Scientist: A lone tryptophan sits among the helices and loops of this site on a bacterial OsmC-like protein. The target sequence is: MPAIFGEVVSSVADIVSVMKKHGDAVRGTYRARYHFDTESSGYYTTPILERPASMQANEPGVVYPWEQIFTAAAVCAGSDYPMLAAHEGIDLQSIDFVVEGVFDPRGEFDEMDGLEAPVDARHCFLSLHLCATLRSSASLVALEKLHERAIAYNMVLGALRGIPMTSELVVSLGMKDGSTLRDPSPLDRPWTRRASLPQM

The starting nanobody is: EVQLVESGGGVVQPGGSLRLSCVASRIISSLNIMAWYRQTPGNQRDWLATILQAGATDYADSVKGRFTVSRDNAKNTVYLQMNSLRPEDTALYYCRDLFIMYWGQGTLVTVSS

Backbone model:
């Protein structure tokens, strides 16, 4: 039996032991972020580096598959905002789009060595939360419509629709370096709205 | 390229302290279930401590009360504070995300006069 297979067997036993001992405390979160800004060369921060993606668990520097899933959602859905804004004539100065998922690994290891995962953990992703922070001179109604359109029609979010999703729209007043935007008054606060997305 | 990098090892006298660090890639990576191990030549790796993303910890009896595992999620870093070090603690120390099935180079701790 190859040495790498023996390490796999030992690793699975260790993982299952931790999950049995700690239960719900094994839950965690993963997040990916997309950013677009028209004020600084118009470039976005991509969480996928130039490093090769690999399914080989024993190779250092590999971006894990679940990180790639959240990255795809963040970049694909996040990049729809400037595209849709341009089509609608909306002055979108920036977007920060965050996808955050709640992860419970017990679902993947269910029934191994007597492990019993919660029913809602069977797919390891309990929820996704989508937060779009927009800076724009457009009306709140226009920005709500932009936000709802961007997330409702996105194909990557559509592929993930079995996961319960919530969204949040944050409209932030001009917070660039202060050169051309007025400082908000004490009464000017970021506007926020939350919603649950339909599952399919 | 290495996604988890251990550091902070060195030579220390008995009774001394060291703090090991384990730094992960900051790209989307959220350290979930992290553990510290150590290995002496010719032996299998021994589990020392586990820390969950939410902060719960667990320790091997041999290090309970002397070692403390902690984490800084904003920096994707896990720490192992080692106090009251003994010659028997001399080993190569590894950190590991339990879902990653490979070992890095580790960081060497030597406890001697």
């Amino acid at each position: 039996m190859p040495a790498i297979f023996g390490e796999v067997v030992s690793s699975v036993a260790d993982i299952v032991s931790v999950m049995k001992k700690h239960g719900d405390a094994v839950r965690g979160t993963y997040r990916a972020r997309y950013h677009f800004d028209t004020e600084s060369s118009g470039y976005y921060t991509t969480p996928i580096l130039e490093r090769p993606a690999s399914m080989q668990a024993n190779e250092p520097g590999v971006v894990y598959p679940w990180e790639q899933i959240f990255t795809a959602a963040a970049v694909c859905a996040g990049s729809d905002y400037p595209m849709l804004a341009a089509h609608e004539g909306i002055d979108l100065q920036s977007i920060d789009f965050v996808v955050e998922g709640v992860f419970d690994p017990r679902g993947e290891f269910d029934e191994m060595d007597g492990l019993e995962a919660p029913v809602d953990a069977r797919h390891c992703f309990l929820s996704l939360h989508l937060c779009a922070t927009l800076r724009s001179s457009a009306s709140l109604v226009a920005l709500e419509k932009l936000h709802e359109r961007a997330i409702a029609y996105n194909m990557v979010l559509g592929a993930l629709r079995g996961i319960p999703m919530t969204s949040e729209l944050v409209v932030s007043l001009g917070m660039k370096d202060g050169s051309t935007l007025r400082d908000p008054s004490p009464l000017d606060r970021p506007w926020t709205r939350r919603a649950s997305l339909p599952q399919m | 390229e290495v996604q988890l990098v251990e550091s902070g090892g060195g030579v220390v006298q008995p009774g001394g302290s060291l703090r090991l660090s384990c730094v992960a890639s900051r790209i989307i990576s959220s350290l979930n279930i992290m553990a510290w191990y150590r290995q002496t030549p010719g032996n299998q790796r021994d589990w020392l401590a586990t820390i969950l993303q939410a902060g719960a910890t667990d320790y091997a009896d041999s290090v309970k009360g002397r070692f403390t595992v902690s984490r800084d999620n904003a920096k994707n870093t896990v720490y192992l504070q080692m106090n009251s070090l003994r010659p028997e603690d001399t080993a190569l120390y590894y950190c590991r995300d339990l879902f990653i099935m490979y070992w890095g180079q580790g960081t060497l701790v030597t406890v001697s006069s």

How do they meet?

Colleague: The nanobody's CDR3 reaches that tryptophan, Trp66, while CDR2 lies along the target from Val18 to Thr29 and CDR1 meets its Glu67. Numbering is sequential along each chain, with no antibody scheme. All structures and outcomes here are computed predictions, plausible but untested.

Scientist: What does I28N/L52F/D58W do?

Colleague: It ranks far worse than the start. In CDR1, Ile28 originally touches target Pro47. In CDR2, Leu52 rests against target His22, Ala25 and Val26, and Asp58 forms a salt bridge with target Lys21. Added bulk or lost charge could be responsible, but the mutant has no reliable pose to inspect.

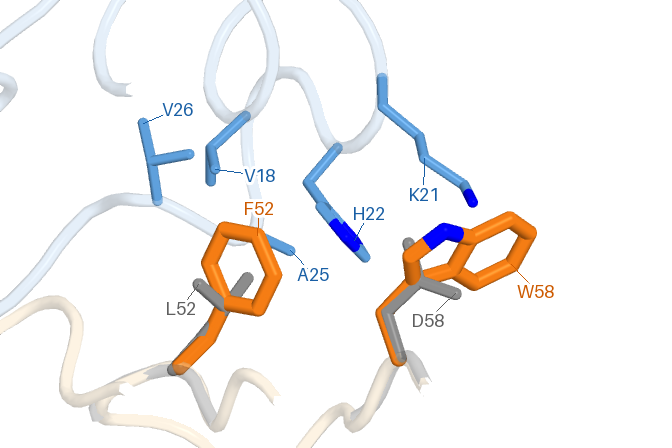
D58W and L52F are overlaid on the earlier pose near target Lys21, His22 and Val26, with old side chains gray, new ones orange and target residues blue. Only one of the repeated predictions is pictured each time, with dashes for its possible hydrogen bonds; the text goes by what most predictions agree on, which may be fewer bonds.

Scientist: And D58A/L98Q?

Colleague: Also far worse, with no dependable placement. Alanine cannot pair with target Lys21, and glutamine brings a polar group to where CDR3's Leu98 covers the target's hydrophobic Ile15 and Val18. Either might hurt.

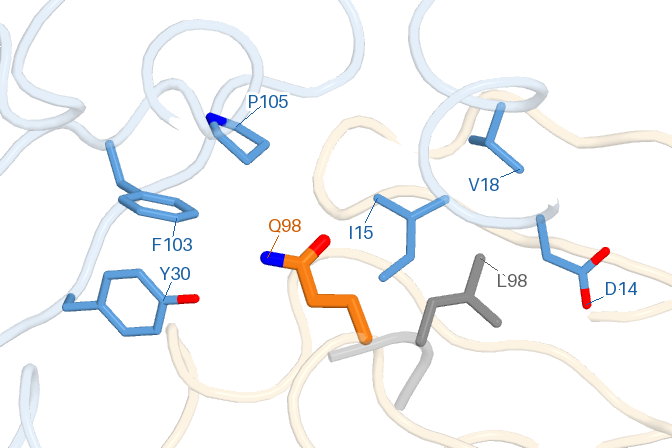
L98Q is overlaid on the earlier pose beside target Ile15 and Val18.

Scientist: How does S29L/A54V/Y102R fare?

Colleague: It ranks worse, and its position is uncertain. Leucine lacks the hydroxyl that CDR1's Ser29 offers target Glu67, while arginine replaces a CDR3 ring lying against target Asn58, Glu59 and Pro60. CDR2's Ala54 only grazes target Ala25, so it has less contact to lose.

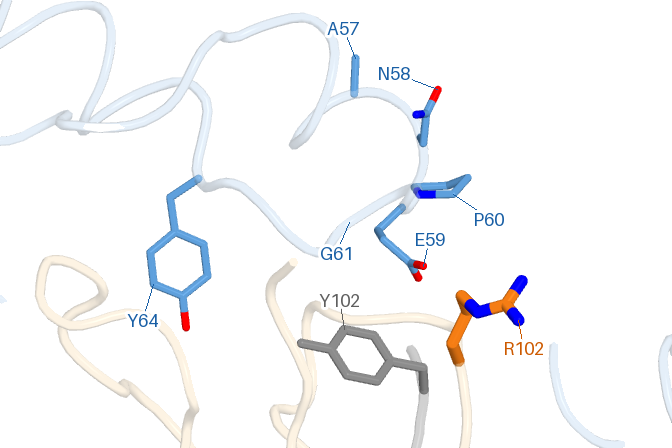
Y102R is shown with target Asn58, Glu59 and Pro60.

Scientist: What about S30G/F99T/Y102F?

Colleague: This mutant ranks worse too. CDR3's Phe99 fills a hydrophobic patch of target Ile15, Met19, Trp66, Pro105 and Phe109, which threonine is probably too small to cover. No clear pose emerges, and a more flexible CDR1 or the hydroxyl lost from binder Tyr102 could contribute.

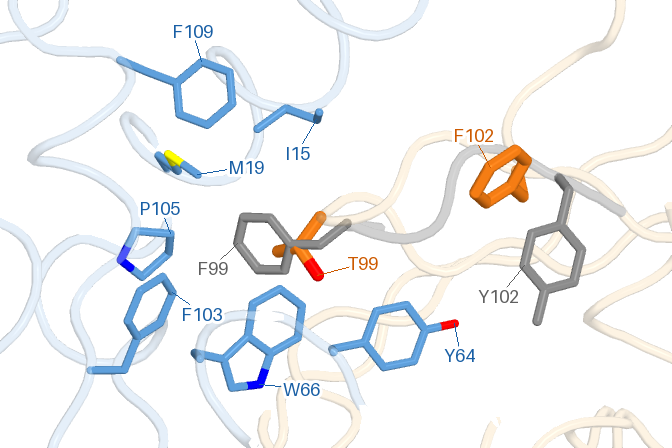
F99T and Y102F appear with target Ile15, Tyr64, Trp66 and Phe109.

Scientist: And I28L/L52M?

Colleague: It ranks about level, so the start remains the incumbent. Binder Leu28 brushes target Ile48 instead of Pro47, and Met52 keeps target His22 and Ala25 but leaves Val26. In the shifted pose, binder Asp58 gains a hydrogen bond to target His22 and Arg96 a salt bridge to target Asp14, perhaps offsetting the lost packing.

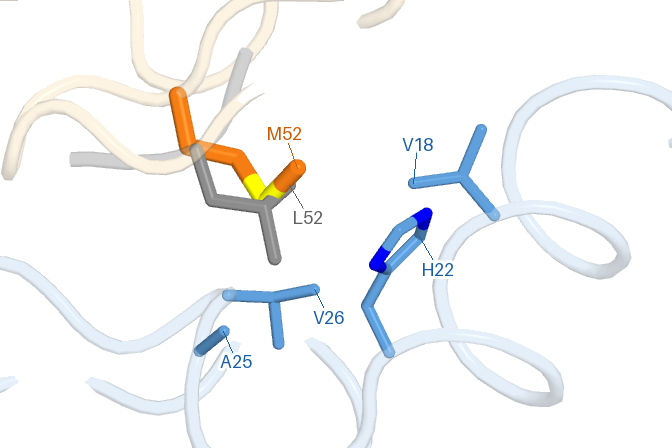
L52M is shown beside target His22, Ala25 and Val26.

Scientist: What happens with Q53E/F99Y?

Colleague: It ranks far better and becomes the incumbent. Binder Tyr99 keeps a ring against target Ile15, Pro105 and Phe109, gives up Met19 and Trp66, and hydrogen-bonds to Glu108. Tyrosine seems suited to a greasy patch with an acidic edge. In CDR2, Glu53 retains glutamine's contact with target Gly28 and its bond to the Thr29 backbone, adding a bond to that threonine's side chain. Either substitution could deserve the credit.

The pose also moves. Binder Asn32 now bonds to the target's Val26 backbone, while binder Ser29 and Tyr37 lose hydrogen bonds to target Glu67 and Asp14, respectively.

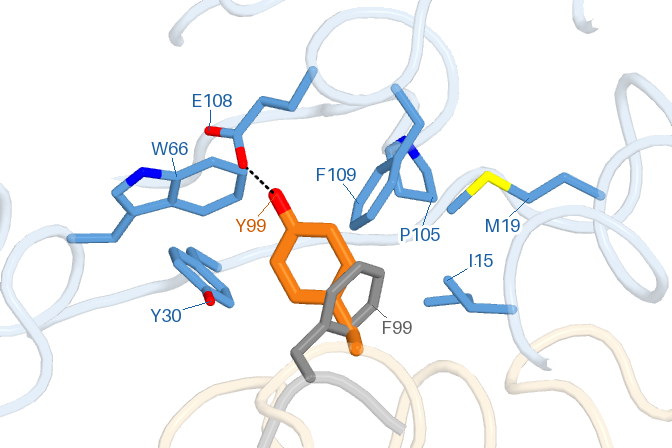
F99Y is shown among target Ile15, Pro105, Glu108 and Phe109.

Scientist: From there, what does E53L/D58S do?

Colleague: It ranks far worse than the new incumbent and cannot be placed reliably. Leucine's side chain cannot hydrogen-bond to target Thr29, and serine has no charge for target Lys21, so CDR2 presumably loses its polar anchors.

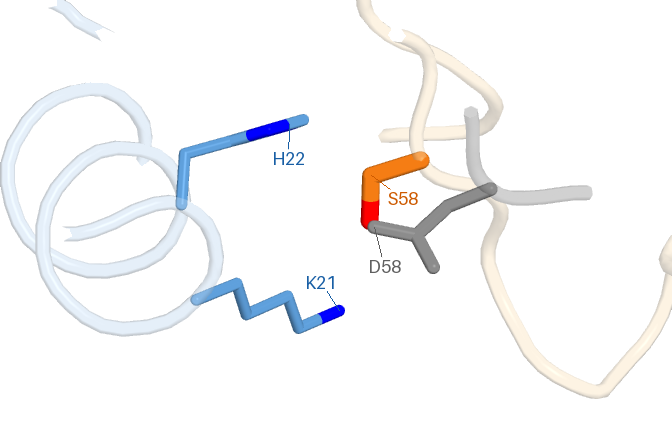
D58S appears beside target Lys21 and His22.

Scientist: How about L52F/M101I?

Colleague: Far worse again, with the geometry unresolved. Phenylalanine may crowd the target helix around Ala25. In CDR3, flexible Met101 lies against target Ser11, Val12 and Phe109, where a branched isoleucine might fit poorly.

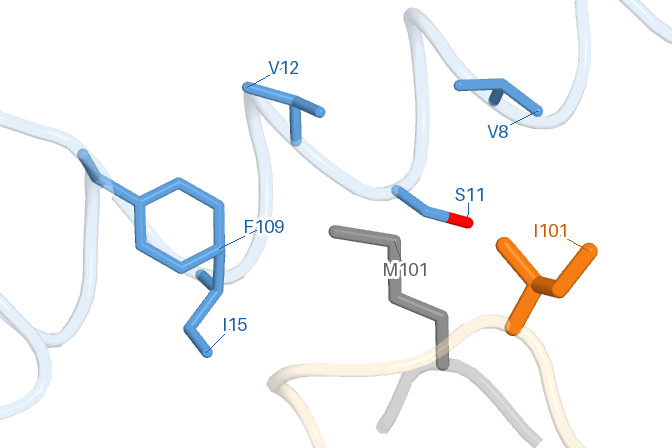
M101I is overlaid on the earlier pose near target Ser11, Val12 and Phe109.

Scientist: And L52S/A54P?

Colleague: That pair ranks far worse. Serine would surrender much of leucine's packing against target His22, Ala25 and Val26, and proline could distort the CDR2 turn. Without a trustworthy pose, both remain inferences.

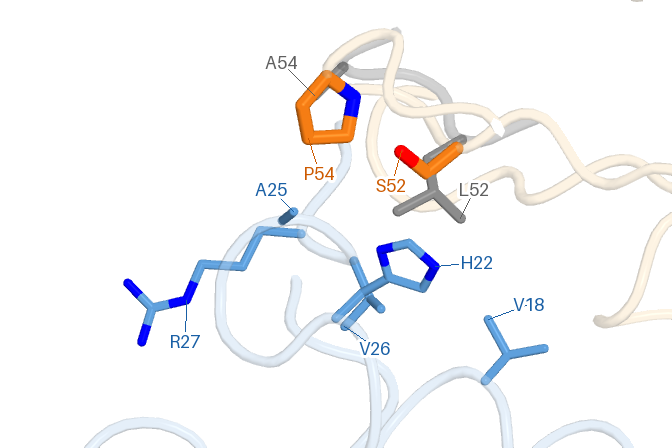
L52S and A54P are overlaid on the earlier pose by target His22, Ala25 and Val26.

Scientist: Where does N32H/D58F/L98I land?

Colleague: It ranks far worse, with no settled arrangement. The salt bridge to target Lys21 is again impossible. Histidine may also disturb Asn32's contacts with target Val26 and Phe103, and isoleucine reshapes the side chain facing target Ile15.

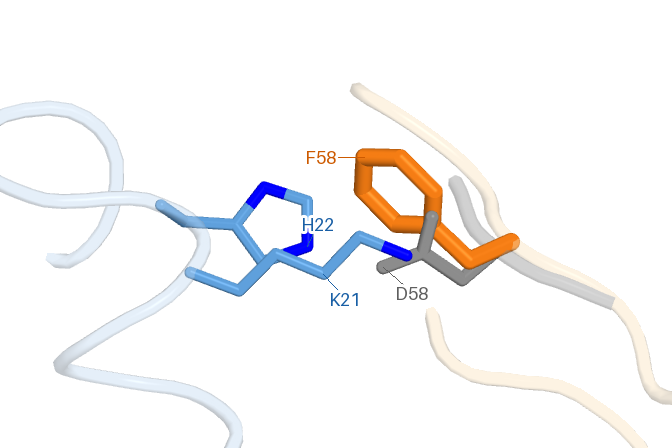
D58F is overlaid on the earlier pose next to target Lys21 and His22.

Scientist: What of I33V/I100T?

Colleague: The ranking is worse. CDR1's Ile33 spans target Ile15, Val18 and Val26, whereas the shorter valine only skims Val18. In CDR3, threonine scarcely reaches target Tyr64, which Ile100 leans against. As the pose shifts, binder Tyr99 loses its bond to target Glu108 and its packing against Phe109, although binder Tyr37 regains target Asp14. Trimming these side chains seems to loosen the surrounding fit.

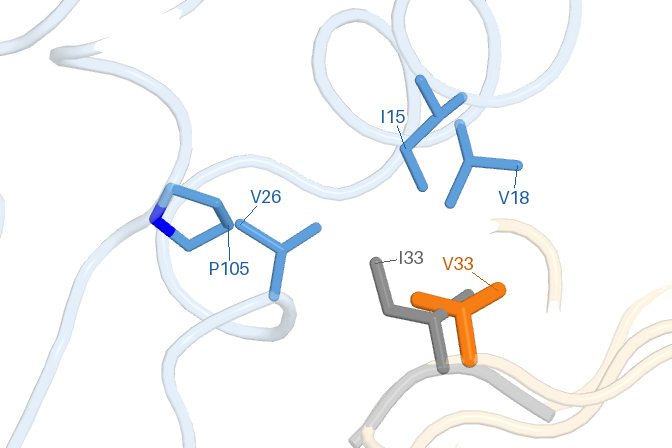
I33V is shown with target Ile15, Val18 and Val26.

Scientist: And I100M/Y102H?

Colleague: The ranking is essentially unchanged, so neither substitution is kept. Methionine takes over isoleucine's packing against target Tyr64. Binder Tyr102 has no steady contact in the incumbent, and histidine only brushes target Val62 and Tyr64, so little appears gained or lost.

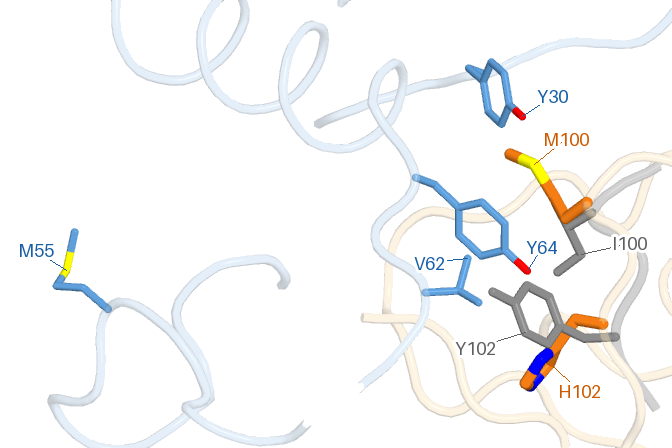
I100M and Y102H appear near target Val62 and Tyr64.

Scientist: What does E53N/D58N give?

Colleague: A far worse ranking, and no credible pose. Binder Asn53 may be too short to reach target Thr29. Binder Asn58 keeps aspartate's size but not its charge, which suggests that shape alone does not satisfy target Lys21, though the effects cannot be separated.

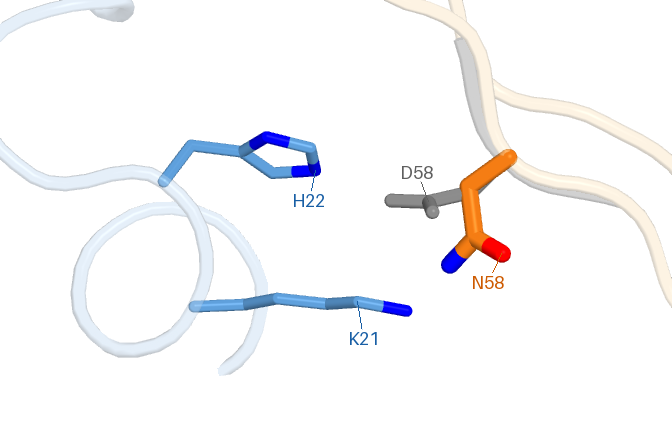
D58N is overlaid on the earlier pose beside target Lys21 and His22.

Scientist: How does L52F/A54T/Y99M do?

Colleague: It ranks far worse, its placement undetermined. Methionine lacks both the ring that meets target Pro105 and Phe109 and the hydroxyl for Glu108. Phenylalanine and threonine also add bulk near target Ala25, so the cause may be shared.

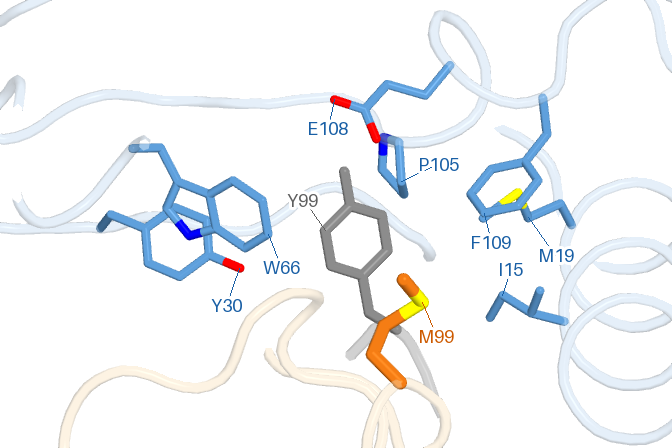
Y99M is shown among target Pro105, Glu108 and Phe109.

Scientist: And N32Y/A54V/I100R?

Colleague: This mutant ranks better and replaces the incumbent. Binder Tyr32 keeps asparagine's contacts with the target's Val26 backbone and Phe103, spreads onto Tyr64, Trp66 and Pro105, and bonds through its own backbone to Tyr64. Binder Arg100 still lies against target Tyr64 but adds hydrogen bonds to it and to the Val62 backbone. A larger ring and a long, polar-tipped chain plausibly suit this aromatic region, while Val54 only grazes target Ala25 and Arg27. No substitution is tested alone.

With the pose shifting, binder Ser30 bonds to target Glu67 and Asp97 to target Tyr64. Meanwhile, Glu53 loses target Gly28 and the Thr29 side chain, and Tyr99 leaves target Ile15.

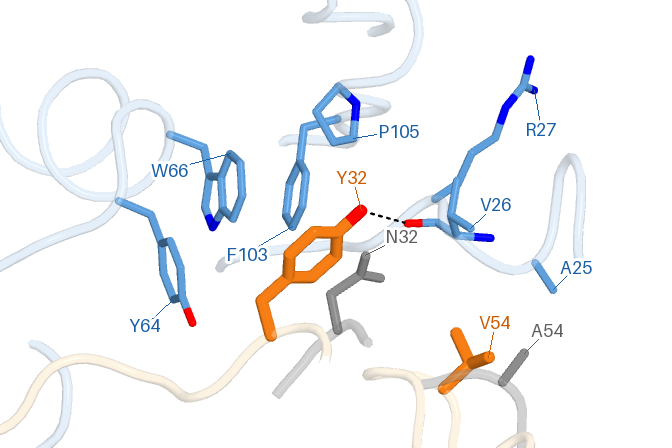
N32Y and A54V appear with target Ala25, Val26, Tyr64, Trp66 and Phe103.

Scientist: Which design is best overall?

Colleague: The one carrying N32Y/Q53E/A54V/F99Y/I100R. It ranks far better than the start, with moderate confidence in its predicted interface. Its sequence is: EVQLVESGGGVVQPGGSLRLSCVASRIISSLYIMAWYRQTPGNQRDWLATILEVGATDYADSVKGRFTVSRDNAKNTVYLQMNSLRPEDTALYYCRDLYRMYWGQGTLVTVSS

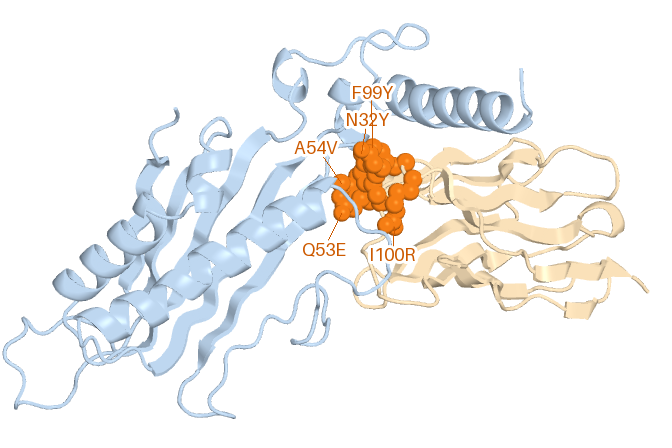
The final complex shows the target in pale blue and the binder in pale orange, with side chains that differ from the start as orange spheres.

Scientist: So what does this target want from a binder?

Colleague: The predictions favor tyrosines at binder positions 32 and 99, covering the target's Trp66 and Pro105, with the latter tyrosine bonding to Glu108. They favor isoleucine at 33 and leucine at 52 against the target's helical face, with methionine apparently tolerated at 52. Around this core, they prefer aspartate at 58 for target Lys21, a long polar side chain at 53 for target Thr29, and arginine at 100 for target Val62 and Tyr64.

They disfavor removing the charge at binder position 58, putting phenylalanine or serine at 52, dropping the ring at 99, or shrinking 33 and 100 together. Since the substitutions always come in groups, each single-position preference remains an inference.